A methionine on a helix of the target, phosphoheptose isomerase from a Phycisphaerae bacterium, lay at the centre of the site covered by a 116-residue nanobody. Isoleucines flanked it, and the site extended to the target's N-terminus and to a short strand and loop.

Target sequence: MTALIKNVQLALGNGHMILTCGNGGSAAEALHLSEELIGRYRSSRAPLKSICLCADTTALTCIANDFGFDHIYSRQVEALASKGDQLIVLSTSGNSPNILRALEVARARGAGTIGLLGADGGKARALCDLSIVVSGVDGAAVQEIHQMIIHILCESLEPA

Starting nanobody: EVQLVESGGGQVETGGSLRLSCQASGSVSSIYLMAWFRQRPGKEREFVATIIFSSGYTTYGSSVKGRFTISRDNAKSTVYLQMNSLKPEDTAVYYCYALLDDGRSWGQGTQVTVSS

The two are predicted to dock like this:
């Protein structure tokens, strides 16, 4: 957990962006994380650089229709991510193809990769520079712990 | 190596109360959160409650909200679960979970049995 916080703090402190994505309930959590960075968690502060790749439904449908559902996040990472940015993926399985493609493209562009994962971490675990794997519970329980990790991260970014 | 030890389980009648505790011991690094999960007979572990150790922020599973209260003692590296208005469906092994600075840990579990 501490290494994840330090990576995000360093990236934001150097003017880099936090990109987020996930599927289903994990997409909702990715939206929530990016919203708390751009808006706020508790105290008023300057906005922090973040974009959720789940947010633009027209981009999602366009990419899915024209390039395939596996590419809905990776094509956005290709366009938006720069060296030093951080991609945070949320995945209860760690095996969703659109998550794996996003991680591969992020690494190729020199972005850091962070996984909030469930199960055994899946194939995504090997593609993450850092990960937290919540194992031994169902996907709903994984998402509850992932939500609390998001709050811990947001608390760490609050002004002193 | 961090070890989590649950206690306070046992048998109680429907409508009764129990208080569980879980203490982290060993080479305990900073605790970010602690949580309770349960495994009902023949089912997977499900979420019960969690607390962020710094802020005291809590969330609850829908089946226990309003009946169970999670709390912590930062100085003792301990989490508690106050279980009120117990029902037969609350019968399970209750597991403690901790997210730490450098990892995570599970307890061995404590049995709670609610008789009709």
């Amino acid at each position: 957990m501490t290494a994840l916080i330090k990576n995000v703090q360093l990236a934001l402190g150097n003017g880099h962006m936090i990109l987020t994505c996930g599927n289903g309930g994990s997409a909702a959590e990715a939206l929530h994380l990016s919203e708390e960075l751009i808006g706020r968690y508790r105290s008023s502060r300057a906005p922090l650089k973040s974009i959720c790749l789940c947010a633009d439904t027209t981009a999602l449908t366009c990419i899915a229709n024209d390039f395939g559902f596996d590419h809905i996040y990776s094509r956005q990472v290709e366009a938006l991510a720069s060296k030093g940015d951080q991609l945070i993926v949320l995945s209860t399985s760690g095996n969703s193809p659109n998550i794996l493609r996003a991680l591969e493209v992020a690494r190729a562009r020199g972005a850091g990769t962070i996984g909030l994962l469930g199960a055994d971490g899946g194939k995504a675990r090997a593609l993450c520079d850092l990960s937290i794997v919540v194992s031994g519970v169902d996907g709903a329980a994984v998402q509850e712990i992932h939500q609390m990790i998001i709050h811990i991260l947001c608390e760490s970014l609050e002004p002193a | 190596e961090v070890q989590l030890v649950e206690s306070g389980g046992g048998q109680v009648e429907t409508g009764g109360s129990l208080r569980l505790s879980c203490q982290a011991s060993g080479s305990v690094s900073s605790i970010y959160l602690m949580a309770w999960f349960r495994q009902r007979p023949g089912k997977e572990r499900e979420f019960v409650a969690t607390i962020i150790f710094s802020s005291g922020y809590t969330t609850y599973g829908s089946s226990v909200k309003g009946r169970f209260t999670i709390s912590r003692d930062n100085a003792k590296s301990t989490v508690y679960l106050q279980m009120n208005s117990l029902k037969p469906e609350d019968t399970a092994v209750y597991y403690c979970y901790a997210l730490l600075d450098d990892g995570r840990s599970w307890g061995q579990g404590t049995q709670v049995t609610v008789s009709s």

All structures and effects on binding were computed, not measured. Numbering ran sequentially along each chain, without an antibody scheme, and residues below belong to the binder unless marked as the target's. Each mutant was made from, and compared with, the best design so far, called the reference.

## Mutant 1: Asp101Leu

Asp101 in CDR3 formed backbone-to-backbone hydrogen bonds with target Met1 and Thr2, plus a side-chain bond to that threonine. The model estimated that Asp101Leu greatly diminished binding. No reliable pose emerged. Leucine's side chain cannot accept a hydrogen bond, which may have loosened the hold on the target's N-terminus.

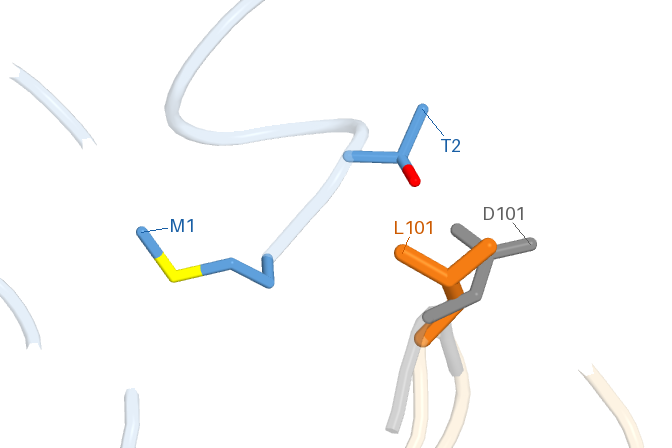
Asp101Leu beside target Met1 and Thr2, with the old side chain gray, the new one orange and target residues blue. These views use one predicted model apiece and draw its polar contacts as dashes; the text goes by what most predictions agree on, which may be fewer bonds.

## Mutant 2: Thr50Phe and Arg104Ile

Thr50 in CDR2 rested against target Met148, while Arg104 in CDR3 hydrogen-bonded to target Ser135 and the backbone of target Val133. The prediction classed this pair of replacements as strongly affinity-reducing. Phe50 still met the methionine, and Ile104 lay against target Val134 without the hydrogen bonds. Losing them was a plausible cost, though neither replacement was tested alone.

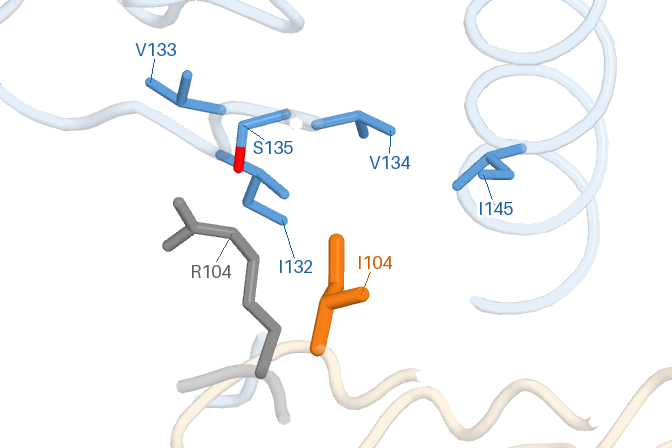
Arg104Ile with target Ile132 through Ser135 and Ile145.

## Mutant 3: Asp101Tyr

Asp101Tyr put an aromatic ring in place of the aspartate that held target Met1 and Thr2. With it introduced, binding was expected to weaken sharply. The binder could not be placed with confidence. Tyrosine can hydrogen-bond, but its bulk and lack of charge probably made it a poor substitute for a short carboxylate.

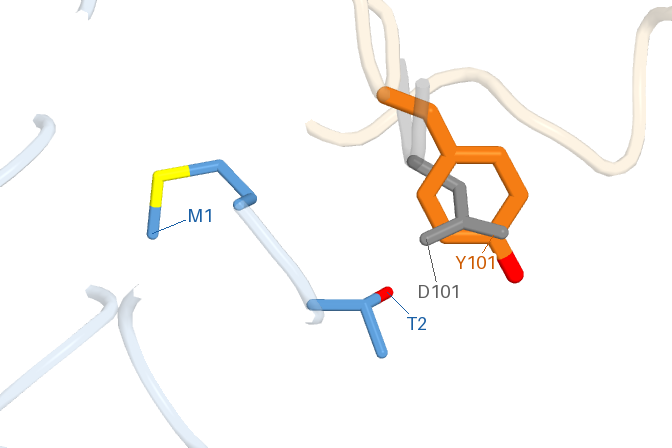
Asp101Tyr beside target Met1 and Thr2.

## Mutant 4: Thr50Tyr

Thr50Tyr enlarged a small side chain that touched target Met148. Following this replacement, the binder was predicted to bind more weakly. Tyr50 kept that contact and added a hydrogen bond to target His151, but Phe37, Phe47 and Ile52 lost contact with target Val137, Ala141 and Met148, respectively. The ring apparently disturbed more than its new bond repaid.

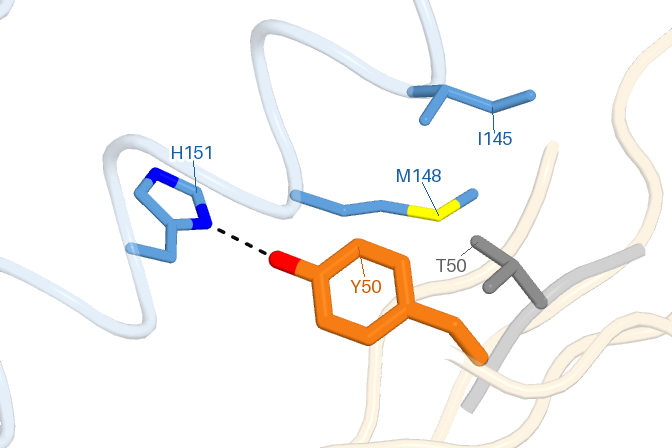
Thr50Tyr with target Ile145, Met148 and His151.

## Mutant 5: Tyr32Ile and Ile51Lys

Tyr32 in CDR1 nestled among target Met1, Thr2, Ile5 and Ile152, hydrogen-bonding to the threonine. Ile51 in CDR2 only grazed target Met148. Together, the replacements pushed predicted binding far downward. No dependable complex was obtained. Either removing the ring or putting a charge at a hydrophobic position could have been responsible.

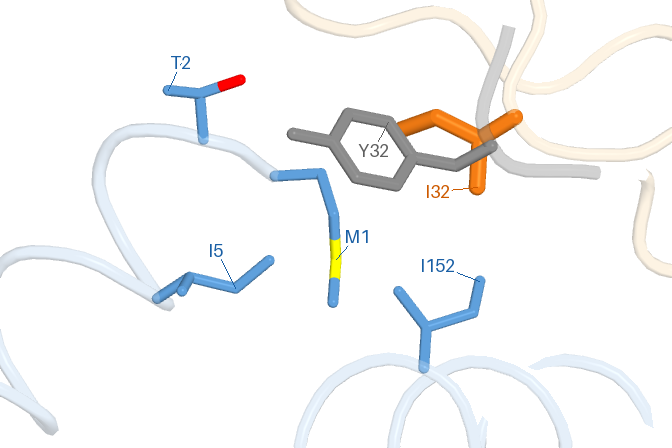
Tyr32Ile among target Met1, Thr2, Ile5 and Ile152.

## Mutant 6: Ile51Pro

Ile51, with its marginal contact to target Met148, became proline. The model estimated that this diminished binding. Pro51 made no lasting contact, Ile52 left target Ile152, and Ser54 and Ser55 lost their hydrogen bonds to target Glu155. Proline restricts the backbone and lacks an amide hydrogen, so it probably displaced its neighbours by reshaping CDR2.

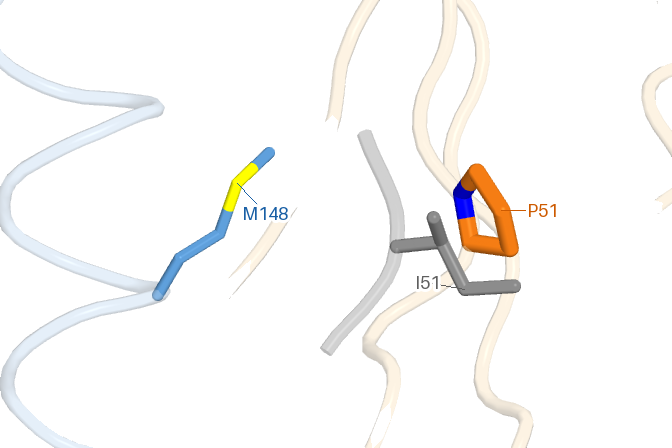
Ile51Pro near target Met148.

## Mutant 7: Tyr32Trp and Tyr57Ser

Tyr32 bridged the target's N-terminal residues and its Ile152, while Tyr57 in CDR2 covered target Met148 and His151. This mutant was computed to be affinity-reducing. Trp32 kept the packing but not the hydrogen bond to target Thr2, and Ser57 exchanged its predecessor's contacts for a hydrogen bond to target Arg42. Uncovering the helix or crowding the residues around position 32 may have explained the decline.

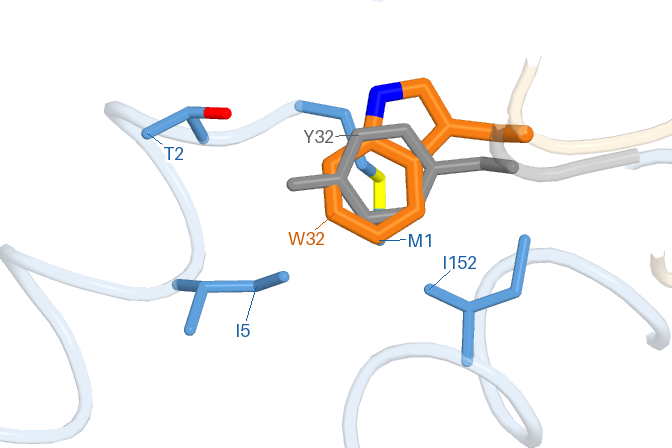
Tyr32Trp with target Met1, Thr2, Ile5 and Ile152.

## Mutant 8: Ile52Lys and Tyr97Leu

Ile52 in CDR2 sat against target Met148, His151 and Ile152, whereas Tyr97 in CDR3 brushed target Val134 and Ile145. With both replacements introduced, binding was expected to weaken greatly. The pose became uncertain. Burying lysine's charge against a largely hydrophobic surface was a likely penalty, although Tyr97Leu may have contributed.

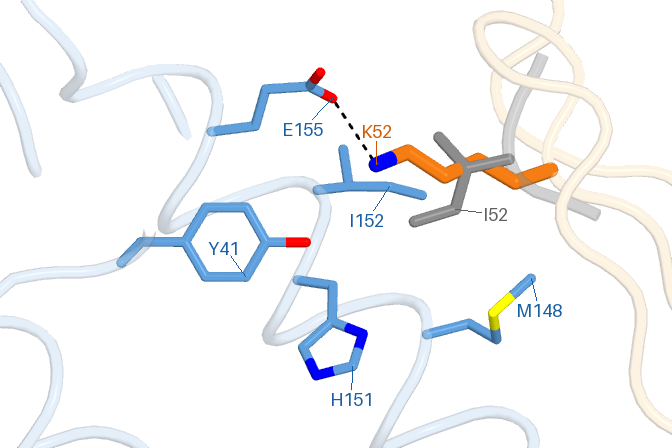
Ile52Lys with target Tyr41, Met148, His151, Ile152 and Glu155.

## Mutant 9: Tyr32Leu and Ala35Ser

Both replacements fell in CDR1, where Tyr32 met the target's N-terminus and Ala35 scarcely reached target Ile145. Following them, the binder was predicted to bind much more weakly. There was no trustworthy pose to inspect. Leucine may have fitted poorly where a flat ring had been, or serine may have unsettled a sheltered position.

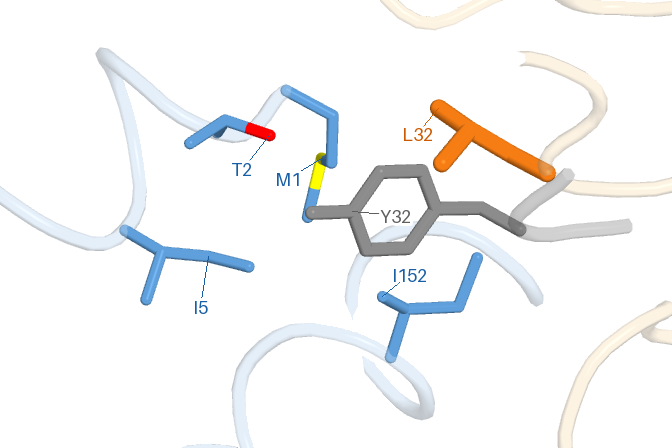
Tyr32Leu among target Met1, Thr2, Ile5 and Ile152.

## Mutant 10: Tyr32Asn and Tyr57Trp

The ring beside target Met1 and Ile152 became a small amide, and the ring over target Met148 and His151 grew larger. The combination drove modelled binding steeply downward. No convincing arrangement was found. Asparagine probably left hydrophobic surface uncovered, but tryptophan's effect could not be separated.

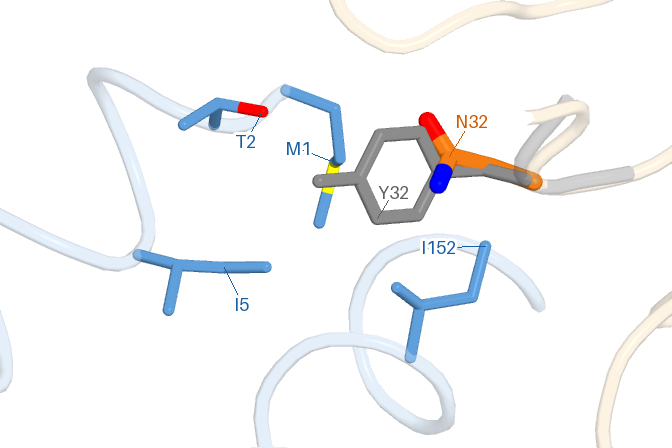
Tyr32Asn with target Met1, Thr2, Ile5 and Ile152.

## Mutant 11: Tyr32Asn and Ile52Phe

Tyr32 and Ile52 both touched target Ile152, from different loops. The model estimated that these replacements severely diminished binding. Again the placement was unreliable. Sharing Tyr32Asn with the previous mutant made that replacement a suspect, though phenylalanine could also have crowded the helix.

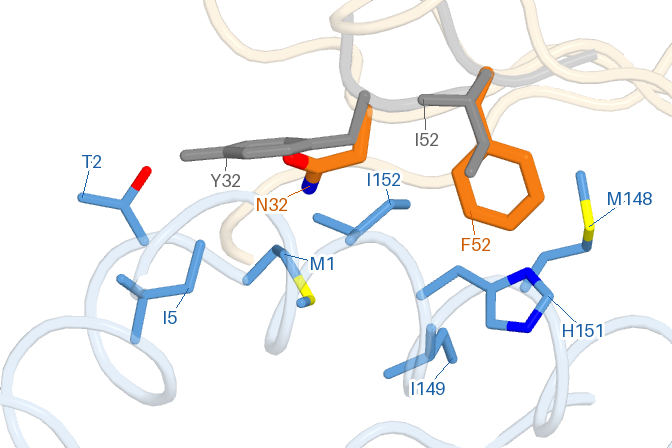
Ile52Phe and Tyr32Asn laid onto the reference's pose, with target Met1, Thr2, Ile5, Met148, Ile149, His151 and Ile152.

## Mutant 12: Arg104Gln

Arg104Gln shortened and neutralised the residue that hydrogen-bonded to target Val133 and Ser135. The prediction classed it as affinity-enhancing, and it became the reference. Gln104 kept the bond to the valine's backbone and lost the one to the serine, so contacts alone did not explain the gain. Perhaps this edge preferred a polar group without positive charge.

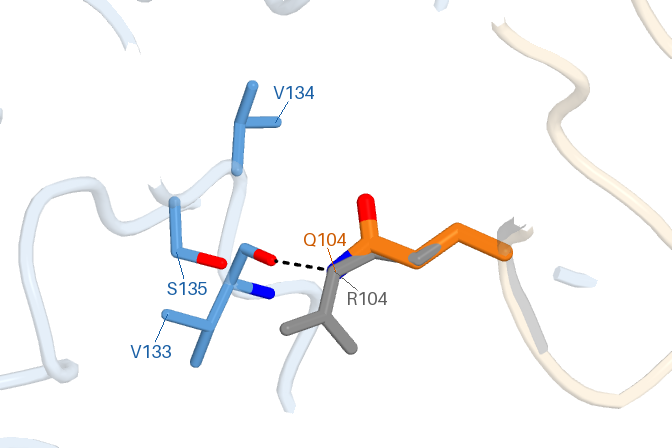
Arg104Gln beside target Val133, Val134 and Ser135.

## Mutant 13: Ser54Val and Tyr57Ala

In CDR2, Ser54 hydrogen-bonded to target Glu155, and Tyr57 lay over target Met148 and His151. Once both were replaced, binding was expected to weaken. Val54 had no stable partner, Ala57 only skimmed target Arg42 and Met148, and Ser55 also lost its bond to the glutamate. Both polar and packing losses probably mattered.

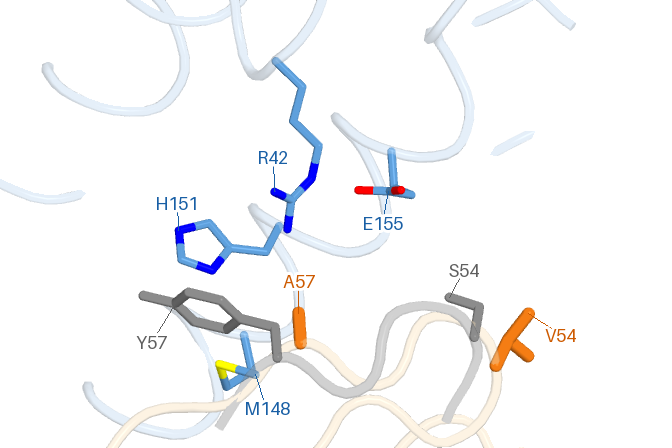
Tyr57Ala and Ser54Val with target Arg42, Met148, His151 and Glu155.

## Mutant 14: Tyr57Pro and Leu100Met

Tyr57 leaned on the target's central helix, while Leu100 in CDR3 hardly reached target Met1. Following these replacements, modelled binding was weaker. Pro57 made only glancing contacts, Met100 made none that persisted, and Ser54 lost its bond to target Glu155. This again suggested a role for the ring at 57, without isolating it.

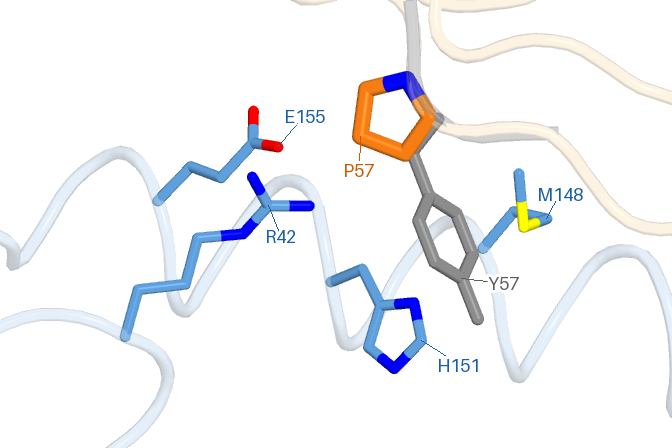
Tyr57Pro with target Arg42, Met148, His151 and Glu155.

## Mutant 15: Ser55Val

Ser55Val removed a CDR2 hydroxyl that hydrogen-bonded to target Glu155. It pushed predicted binding downward. Val55 pressed against the glutamate, and the neighbouring bond from Ser54 disappeared too. A carboxylate is generally better served by hydrogen-bond donors than by methyl groups, which likely explained the loss.

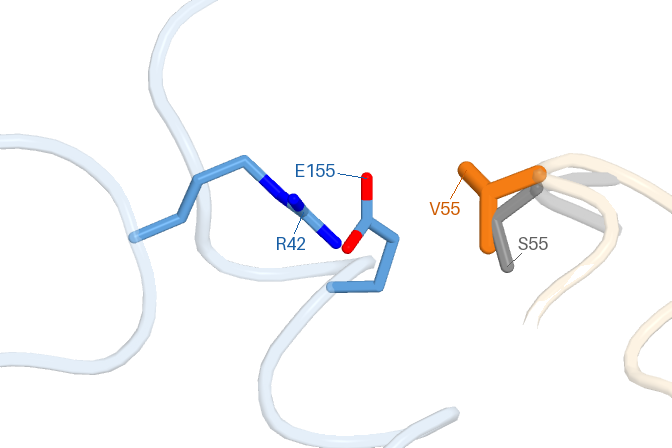
Ser55Val beside target Arg42 and Glu155.

## Mutant 16: Tyr32Phe and Asp102Glu

In the reference, Tyr32 touched target Met1, Ile5 and Ile152 and hydrogen-bonded to target Thr2. Asp102 in CDR3 had no regular partner on the target. The model estimated that the pair boosted binding, and both joined Gln104 in the new reference.

Phe32 retained target Met1 and Ile152, suggesting that the hydroxyl was dispensable. Farther away, Gln104 settled against target Val134 and Ser135, and Trp106 hydrogen-bonded to that serine's backbone. A subtle reseating may have helped, but neither replacement could be credited alone.

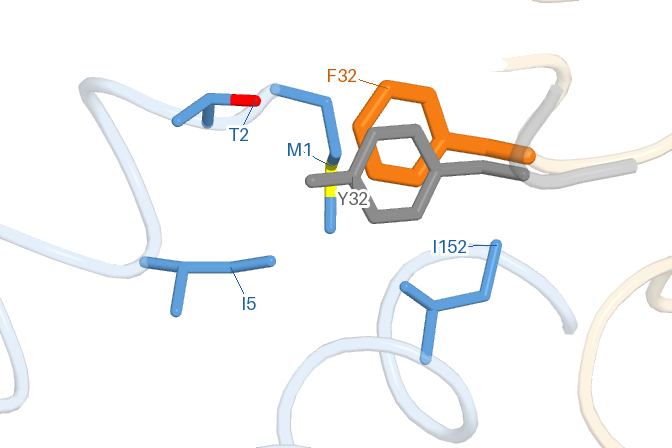
Tyr32Phe among target Met1, Thr2, Ile5 and Ile152.

## Mutant 17: Val28Thr and Gln104Glu

Val28 in CDR1 made no sustained contact, while Gln104 now lay against target Val134 and Ser135 and bonded to the serine's backbone. This mutant was computed to be affinity-enhancing, and both replacements were carried forward.

Glu104 preserved those contacts and added a hydrogen bond to the side chain of target Ser135, while Thr28 stayed unengaged. A carboxylate is a good acceptor for a hydroxyl, offering a plausible explanation, although the replacements were not separated.

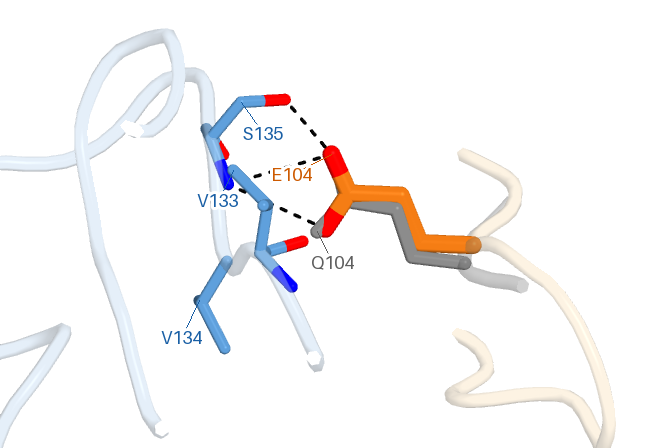
Gln104Glu beside target Val133, Val134 and Ser135.

## Mutant 18: Ile52Val and Asp101Met

Ile52 touched target Met148 and Ile152, and Asp101 hydrogen-bonded to target Met1 and Thr2. With these replacements introduced, binding was expected to weaken greatly. Val52 kept both partners. Met101 made backbone bonds and touched target Thr2 but lacked aspartate's side-chain bonds, and Ser55 lost its bond to target Glu155. Given the earlier single replacements at 101, the missing carboxylate was a likely contributor.

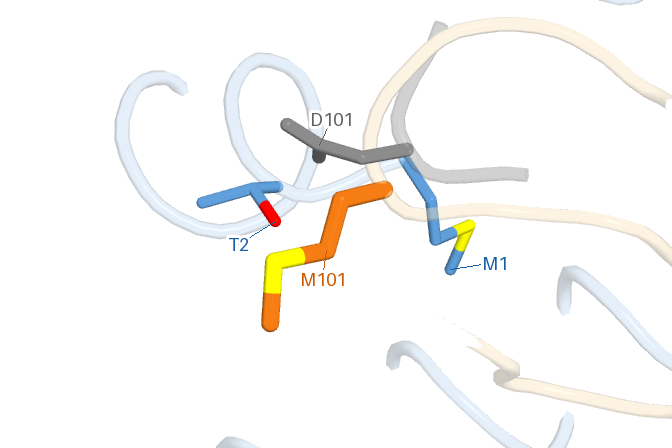
Asp101Met beside target Met1 and Thr2.

## What the target favored

The best design was mutant 17, predicted to bind far better than the start. It carried Val28Thr, Tyr32Phe, Asp102Glu and Arg104Glu.

Final sequence: EVQLVESGGGQVETGGSLRLSCQASGSTSSIFLMAWFRQRPGKEREFVATIIFSSGYTTYGSSVKGRFTISRDNAKSTVYLQMNSLKPEDTAVYYCYALLDEGESWGQGTQVTVSS

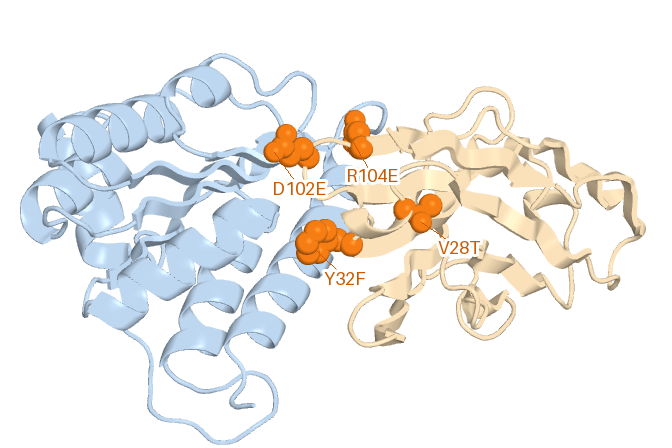
The whole final complex, with the target pale blue, the binder pale orange and side chains that differ from the start as orange spheres.

The predictions favored a hydrophobic centre. Leu33, Thr50, Ile52, Tyr57 and Thr59 surrounded target Met148, while Phe37, Tyr97, Leu99 and Trp106 covered the adjoining patch around target Val137, Ile145 and Ile149. Small threonine fared better than an aromatic at 50. Phenylalanine or tyrosine at 32, isoleucine at 52 and tyrosine at 57 were also preferred, though that evidence came from paired replacements.

Around this centre, the predictions favored well-matched polar groups: aspartate at 101 for the target's N-terminus, serines at 54 and 55 for target Glu155, and glutamine or glutamate at 104 near target Ser135. They argued against hydrophobic substitutes at these polar positions, and against proline or lysine at the CDR2 positions where those were tried.